Scientist: The target is thymidylate synthase from Paenibacillus, possibly just one domain of it.

Target sequence: MSVTYKLLVTDSEFLTAALAQSKVSVWYREDPDPIGHLMDYGGIVEGYTSEFIKISDDQFVRERFEFRVYIK

Starting nanobody sequence: EVQLVESGGGLVQPGGSLRLSCTTSTSILSLLVVGWYRQAPGKQRELVASINDRGFTLYADSMKGRFTISRDNARNTVFLEMNNLTTEDTAVYYCNAVRADSGDNLLFYWGQGTQVTVSS

Predicted complex (target, then binder):
Amino acid sequence: MSVTYKLLVTDSEFLTAALAQSKVSVWYREDPDPIGHLMDYGGIVEGYTSEFIKISDDQFVRERFEFRVYIK
Amino acid sequence: EVQLVESGGGLVQPGGSLRLSCTTSTSILSLLVVGWYRQAPGKQRELVASINDRGFTLYADSMKGRFTISRDNARNTVFLEMNNLTTEDTAVYYCNAVRADSGDNLLFYWGQGTQVTVSS
Repeated sequence: MSVTYKLLVTDSEFLTAALAQSKVSVWYREDPDPIGHLMDYGGIVEGYTSEFIKISDDQFVRERFEFRVYIK
Repeated sequence: EVQLVESGGGLVQPGGSLRLSCTTSTSILSLLVVGWYRQAPGKQRELVASINDRGFTLYADSMKGRFTISRDNARNTVFLEMNNLTTEDTAVYYCNAVRADSGDNLLFYWGQGTQVTVSS
């Protein structure tokens, strides 16, 4: 497990990811599980509200999931 | 390259049980998440259960209490034990694995699927 990721939380981070066309995967994680489970393969952020993040054609509850961009 | 081979599907009566196996061509500990998905005719593929490299499990709400995911690290195999099956569980069941590439990508691997048919 040598791969790291950036966790997107704020509107600014989602906007930055959208402008950069970063591939954002969607994960479900609850403590004490440090890894979580993949919920969506991922795609480009196409919109966001206070409650939802739109990735490709799907919407995800913002407070329920983690949105990850895997980086070098 | 990771190869996934599913087995254990078949025809079963309602109320019956089956155990599916997914054998991986690499160490299962090198896989971030391994999961079972299913697809019934005319429906979208859906998650059934998954287990990550730390041993934590997740189940779809409709499968809780009936299905159990587990792994055998020495045999590089993930199991799905399905109990109290109904006709609505009829589907092709697919094994999926997620591996983190050292180049900051997620790699996804799918098996060919194994048919589960629940019919009287």

Colleague: None of these nanobodies has been made or assayed, so every structure and every effect on binding is a prediction.

Scientist: Numbering each chain sequentially, the first candidate has three nanobody substitutions: p.Leu58Phe in CDR2, and p.Ala100Tyr and p.Ser102Pro in CDR3. Leu58 rests on the target's Tyr28 and His37, Ala100 touches its Val3, and Ser102 has no steady contact. What happens?

Colleague: Predicted affinity is higher, and this becomes the template. Phe58 keeps both partners and adds the target's Met39. Tyr100 keeps Val3, reaches the target's Tyr70 and hydrogen-bonds to the backbone of its Ile71. Pro102 has no lasting contact either. The two rings plausibly cover more surface, but the gain can't be assigned to any one substitution.

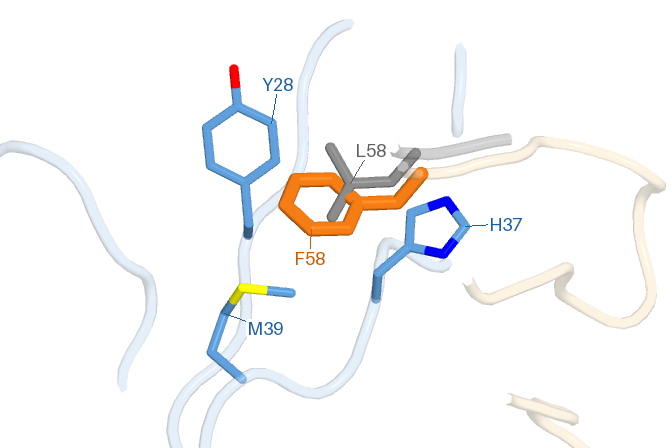
The p.Leu58Phe site with target Tyr28, His37 and Met39, showing the old side chain in gray, the new one in orange and target residues in blue. Throughout, dashed lines are the polar contacts of just the one model drawn; the text counts only contacts that most of the models share.

Scientist: In CDR2, Phe56 lies against the target's Pro32 and Asp33, and its backbone hydrogen-bonds to the target's His37. What does p.Phe56Trp do?

Colleague: It ranks worse than the template. Trp56 still meets Pro32 and Asp33, and the nanobody's Leu47 picks up target Met39, but the backbone bond is gone. The larger double ring may sit awkwardly against this target loop.

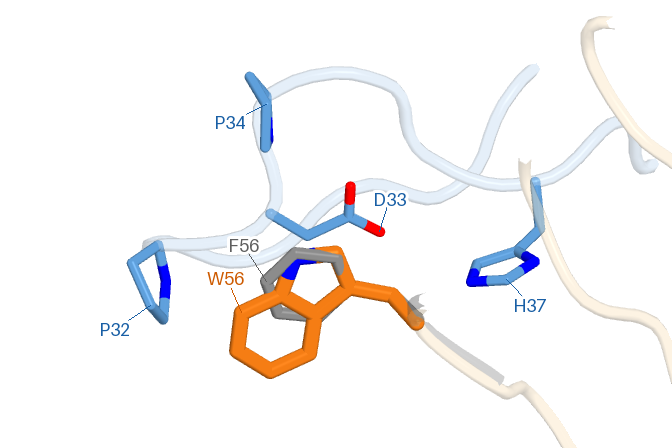
The p.Phe56Trp substitution beside target Pro32, Asp33, Pro34 and His37.

Scientist: And p.Phe56Lys, replacing the same ring next to the target's Pro32 and Asp33?

Colleague: The modelled interface deteriorates sharply, and the nanobody can no longer be placed reliably. Lysine could in principle pair with Asp33, but a flexible, charged chain is probably a poor replacement for a flat ring lying against proline.

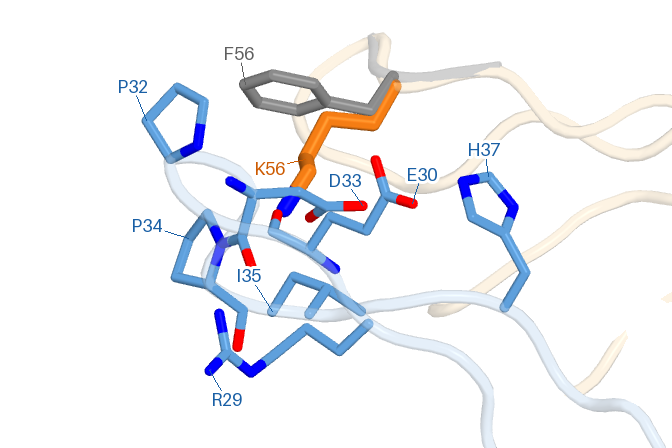
The p.Phe56Lys variant laid onto the template's pose, near target Pro32, Asp33, Pro34 and His37.

Scientist: Over in CDR3, Leu106 contacts the target's Tyr70. How does p.Leu106Trp fare?

Colleague: It is expected to be a weaker binder, although Trp106 reaches the target's Val3, Tyr5 and Trp27 as well as Tyr70. The nanobody's Tyr37, Leu47 and Ser50 also gain contacts. However, its Leu32 loses target Trp27, its Tyr100 loses Tyr70, and its Asn96 loses a hydrogen bond to target Tyr41. The bulky ring seems to win contacts at its neighbours' expense.

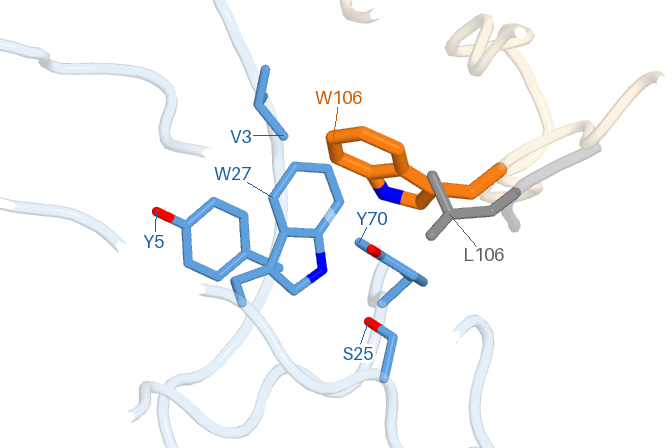
The p.Leu106Trp substitution among target Val3, Tyr5, Trp27 and Tyr70.

Scientist: Take p.Asn52Phe, p.Asn96Gln and p.Leu106Gly together. Asn52, in CDR2, hydrogen-bonds to the target's Asp33 and Gly36 backbone while touching its Ile35 and His37. In CDR3, Asn96 bonds to target Tyr41 and Leu106 meets target Tyr70.

Colleague: That candidate ranks far worse, with no dependable binding mode. Phenylalanine can't make Asn52's side-chain hydrogen bonds, glutamine lengthens the reach at 96, and glycine removes the side chain at 106. Any of these could contribute.

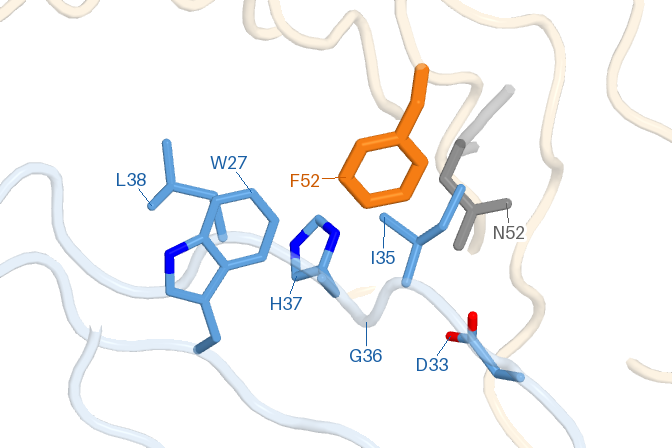
The p.Asn52Phe site with target Asp33, Ile35, Gly36 and His37.

Scientist: Gly103 in CDR3 only grazes the target's Lys72. Does p.Gly103Ala matter?

Colleague: Predicted affinity is essentially unchanged, so the template stays. Ala103 is just as marginal a neighbour of Lys72, which suggests the added methyl group has little to press against.

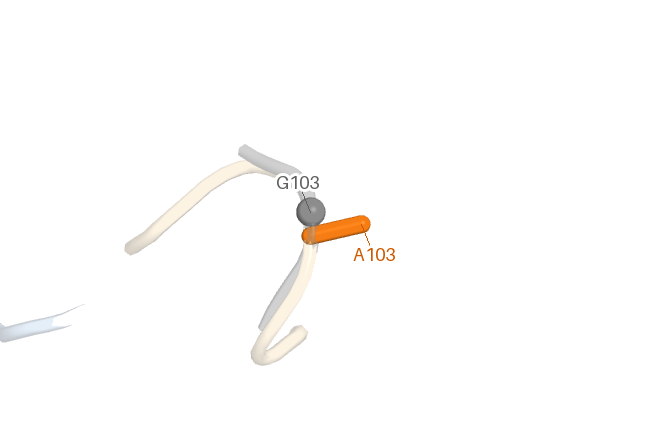
The p.Gly103Ala substitution, with no target residue close enough to be drawn.

Scientist: What about p.Phe58Val, where the ring spans the target's Tyr28, His37 and Met39?

Colleague: That is expected to hurt, and the docking becomes uncertain. Valine is hydrophobic too, but it is short and branches close to the backbone, so it probably can't bridge those three strand residues.

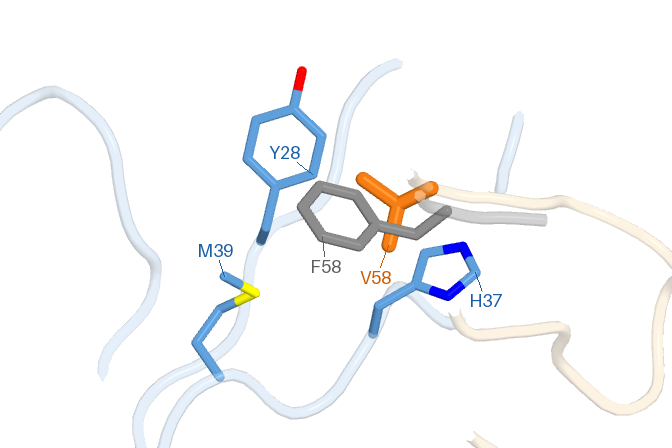
The p.Phe58Val substitution facing target Tyr28, His37 and Met39.

Scientist: Phe108 in CDR3 sits against the target's Leu38 and Tyr41. What comes of p.Phe108Val?

Colleague: It ranks about level with the template and isn't adopted. Val108 keeps Tyr41 and lets go of Leu38, which the nanobody's Val98 now touches, while its Leu47 gains target Met39. The ring appears dispensable here, perhaps because a neighbour can cover for it.

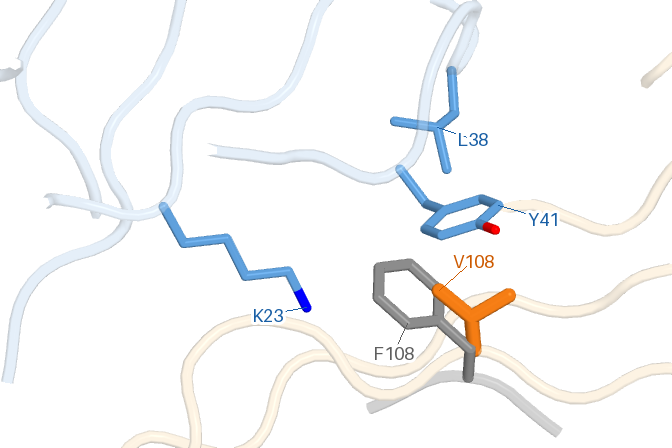
The p.Phe108Val substitution near target Lys23, Leu38 and Tyr41.

Scientist: Suppose p.Asn52Thr is made alone, at the residue that bonds to the target's Asp33 and Gly36 and touches its Ile35 and His37.

Colleague: Predicted affinity is much lower, and no trustworthy complex emerges. Being small and polar evidently isn't enough. Asparagine's amide can make several hydrogen bonds at once, and threonine's shorter, branched side chain probably can't reproduce that geometry.

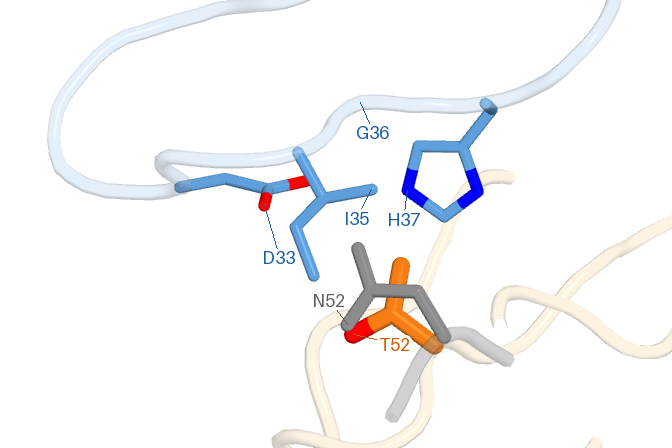
The p.Asn52Thr substitution beside target Asp33, Ile35, Gly36 and His37.

Scientist: Now combine p.Phe56Lys, p.Phe58Asn and p.Tyr100Ala. On the target, Phe56 contacts Pro32, Asp33 and His37, Phe58 covers Tyr28, His37 and Met39, and Tyr100 engages Val3, Tyr70 and the Ile71 backbone.

Colleague: This is expected to be a far weaker binder, and its position on the target is unresolved. Three aromatic rings disappear at once. Since p.Phe56Lys is very damaging by itself, we can't tell what the other two substitutions cost.

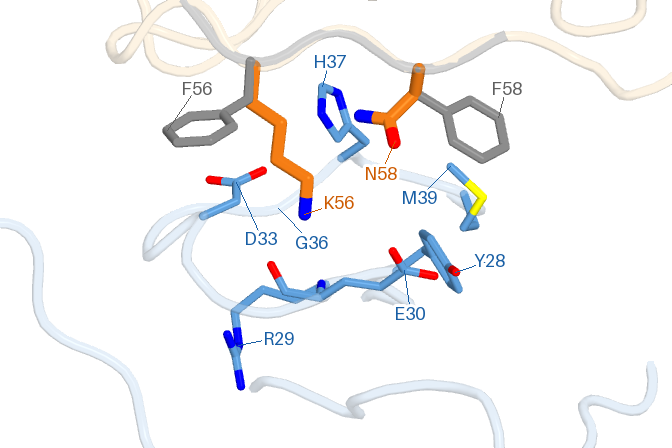
The p.Phe58Asn and p.Phe56Lys sites laid onto the template's pose, near target Tyr28, Asp33, His37 and Met39.

Scientist: How about p.Phe56Leu, putting an aliphatic side chain where the ring meets the target's Pro32 and Asp33?

Colleague: It is expected to hurt badly, and the nanobody finds no convincing placement. With leucine and lysine both faring so poorly, hydrophobicity alone seems insufficient. The target loop probably favors a flat aromatic face, a common partner for proline.

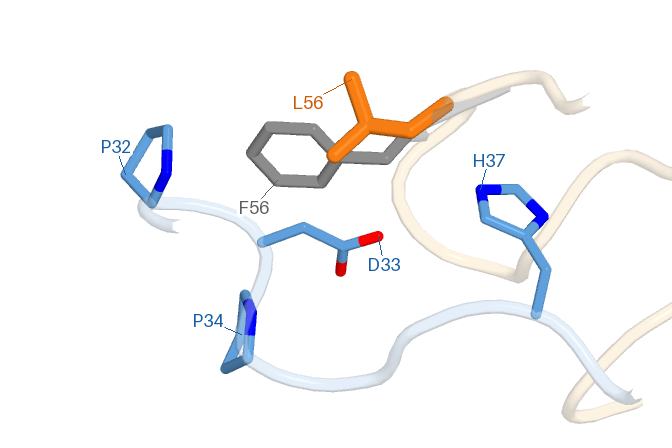
The p.Phe56Leu substitution beside target Pro32, Asp33, Pro34 and His37.

Scientist: Then p.Phe58Tyr adds a hydroxyl to the ring lying over the target's Tyr28, His37 and Met39. What is the effect?

Colleague: The modelled interface holds steady, and the template keeps Phe58. Tyr58 touches the same three residues. The ring likely does the work, and the hydroxyl is tolerated without finding a hydrogen bond to the target.

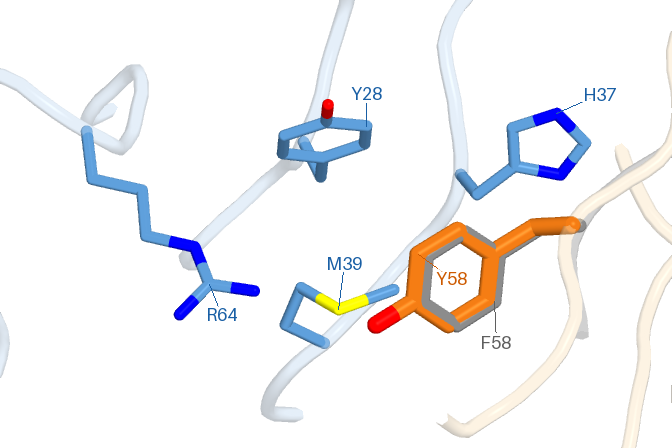
The p.Phe58Tyr substitution with target Tyr28, His37, Met39 and Arg64.

Scientist: Back at Gly103, on the fringe of the target's Lys72, what does p.Gly103Ser give?

Colleague: The ranking hardly moves, and glycine stays. Ser103 only brushes Lys72. The nanobody's Leu47 gains target Met39 again, but that contact appears in both neutral and poorer candidates, so it says little. Position 103 seems indifferent among these small residues.

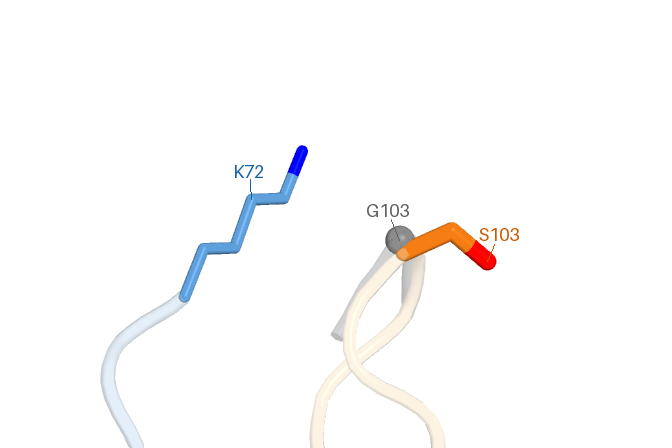
The p.Gly103Ser substitution near target Lys72.

Scientist: And p.Asn52Tyr, replacing the amide that sits among the target's Asp33, Ile35, Gly36 and His37?

Colleague: The modelled interface deteriorates severely, leaving no reliable arrangement to inspect. Tyrosine can hydrogen-bond, but its hydroxyl lies at the far end of a large ring. Taken with threonine, this suggests the site needs both asparagine's size and its particular placement of polar atoms.

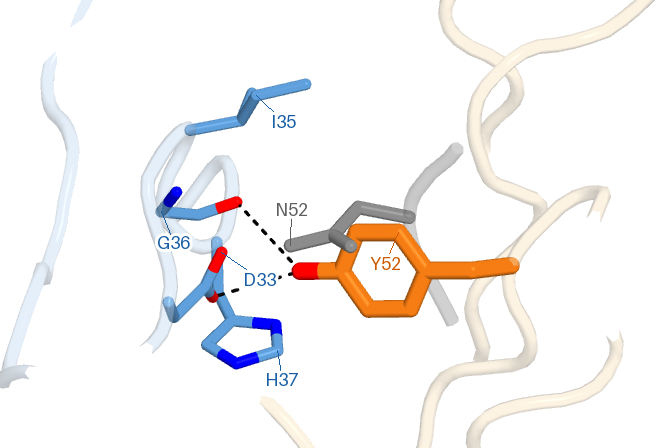
The p.Asn52Tyr substitution beside target Asp33, Ile35, Gly36 and His37.

Scientist: Consider p.Phe56Tyr, again at the residue with its ring on the target's Pro32 and Asp33 and its backbone bonded to His37.

Colleague: Predicted affinity stays about the same, and Phe56 is retained. Tyr56 keeps Pro32 and Asp33 and adds the target's Pro34, while nanobody Leu47 touches target Met39. The backbone bond is absent, as with tryptophan, so losing it is unlikely to explain tryptophan's result alone. A six-membered aromatic ring seems to be the shape that fits.

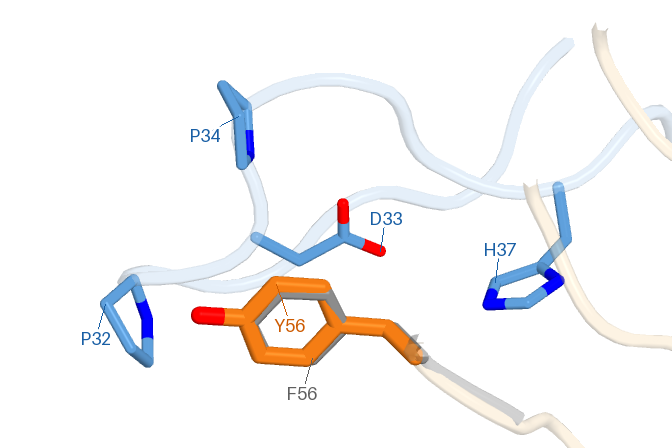
The p.Phe56Tyr substitution against target Pro32, Asp33, Pro34 and His37.

Scientist: With p.Phe108Arg, a charged side chain replaces the ring on the target's Leu38 and Tyr41. How does that compare?

Colleague: It is expected to help, and it becomes the template. Arg108 touches Tyr41 but not Leu38, and the backbone of nanobody Leu106 gains a hydrogen bond to Tyr41. Meanwhile, the nanobody's Asn96 loses its bond to that tyrosine and its Trp110 loses contact with it. Arginine can lie well against an aromatic ring and may let CDR3 settle differently, but this exchange of contacts doesn't clearly explain the gain.

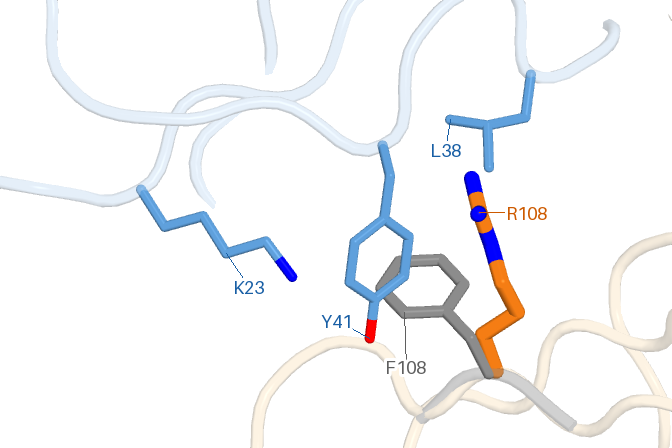
The p.Phe108Arg substitution near target Lys23, Leu38 and Tyr41.

Scientist: Asp53 in CDR2 makes only glancing contact with the target's Met1 and Ile35. What follows from p.Asp53Ser?

Colleague: It ranks far worse than the new template, and the binding mode becomes uncertain. Such faint contacts don't account for that. Asp53 might help shape the loop that presents the nanobody's Asn52 and Phe56, or its charge might matter, but both ideas are conjecture.

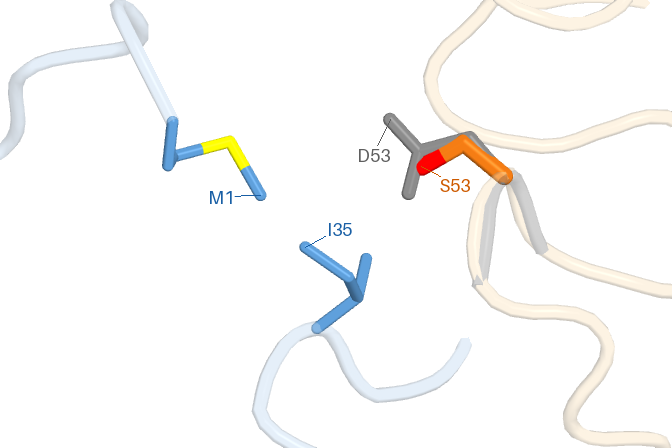
The p.Asp53Ser variant laid onto the template's pose, near target Met1 and Ile35.

Scientist: Another candidate joins p.Phe56Lys and p.Phe58Asn with p.Asn105Asp in CDR3. In this template, Phe56 meets the target's Pro32, Asp33, Pro34 and His37, Phe58 covers its Tyr28, His37 and Met39, and Asn105 leans on its Tyr70.

Colleague: Predicted affinity falls a long way, and no credible complex is modelled. Losing both CDR2 rings is the likely cause, given how lysine at 56 fares alone. The effect of a negative charge at 105 can't be separated out.

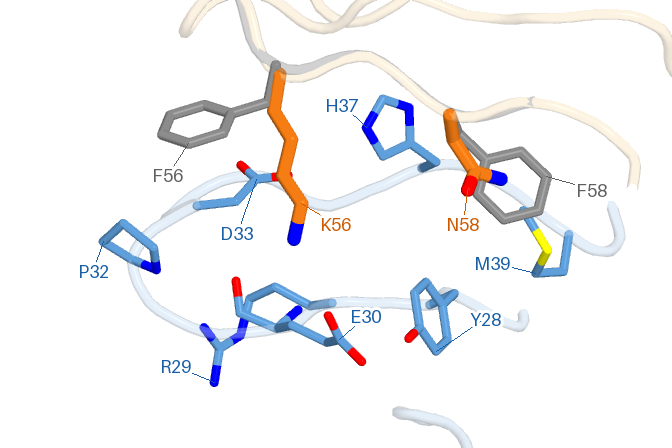
The p.Phe56Lys and p.Phe58Asn sites laid onto the template's pose, near target Tyr28, Pro32, Asp33, His37 and Met39.

Scientist: What about p.Asn105Gly alone, removing the side chain that leans on the target's Tyr70?

Colleague: The modelled interface improves greatly, and this becomes the template. Gly105 itself just skims the target's Ile71 and Lys72. Nearby, nanobody Tyr100 trades target Val3 for Thr4, and nanobody Leu106 now also rests against target Tyr41. Glycine allows backbone angles that other residues disfavor, so it may let CDR3 seat these larger side chains better.

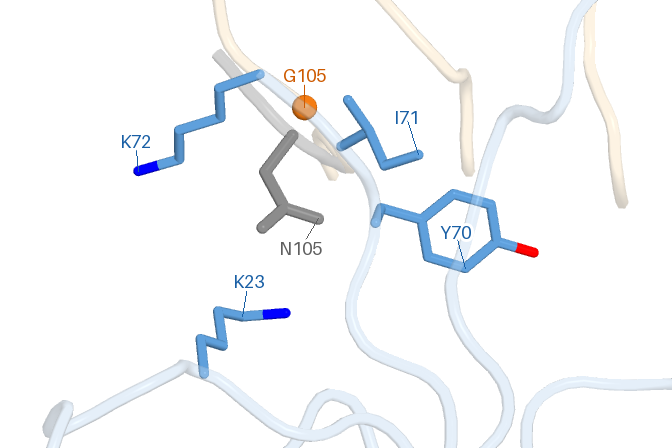
The p.Asn105Gly substitution near target Lys23, Tyr70, Ile71 and Lys72.

Scientist: Which design comes out best overall?

Colleague: That last template, which carries p.Leu58Phe, p.Ala100Tyr, p.Ser102Pro, p.Asn105Gly and p.Phe108Arg. It is expected to be a far stronger binder than the starting nanobody, and its interface is modelled with confidence.

Final sequence: EVQLVESGGGLVQPGGSLRLSCTTSTSILSLLVVGWYRQAPGKQRELVASINDRGFTFYADSMKGRFTISRDNARNTVFLEMNNLTTEDTAVYYCNAVRYDPGDGLLRYWGQGTQVTVSS

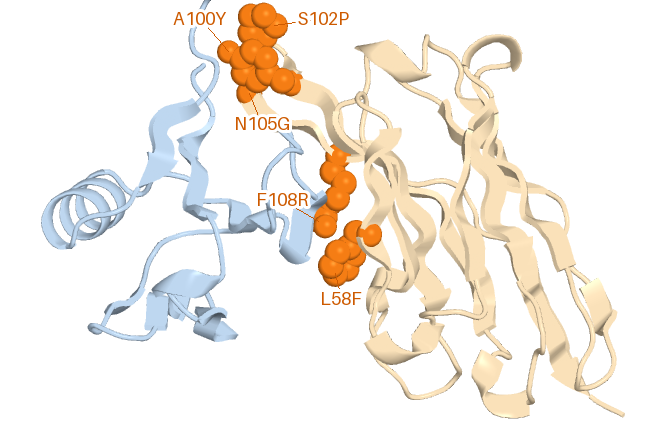
The whole final complex, with the target in pale blue, the nanobody in pale orange and the side chains that differ from the start as orange spheres.

Scientist: So what does this target want from a binder?

Colleague: The predictions favor a precise CDR2 fit along the target's stretch from Pro32 to Met39. That means asparagine at nanobody position 52, bonding to target Asp33 and the Gly36 backbone, with Asp53 kept beside it. Positions 56 and 58 do best with phenylalanine or tyrosine, the first against the proline-bearing loop and the second across target Tyr28, His37 and Met39. The nanobody's Ser50 and Arg54 also contact this stretch, though neither is varied.

In CDR3, the favored design has Tyr100 against the target's Thr4, Tyr70 and Ile71, though its contribution is never isolated. Leu106 lies against the target's Trp27, Tyr41 and Tyr70, and Arg108 joins it at Tyr41. Glycine is preferred to asparagine at 105, probably for its flexibility, while glycine, alanine and serine serve equally at 103.

The predictions argue against threonine or tyrosine at 52, serine at 53, lysine or leucine at 56, and valine at 58. They also disfavor tryptophan at 56 and 106, where extra bulk seems to disturb a fit that smaller side chains already make.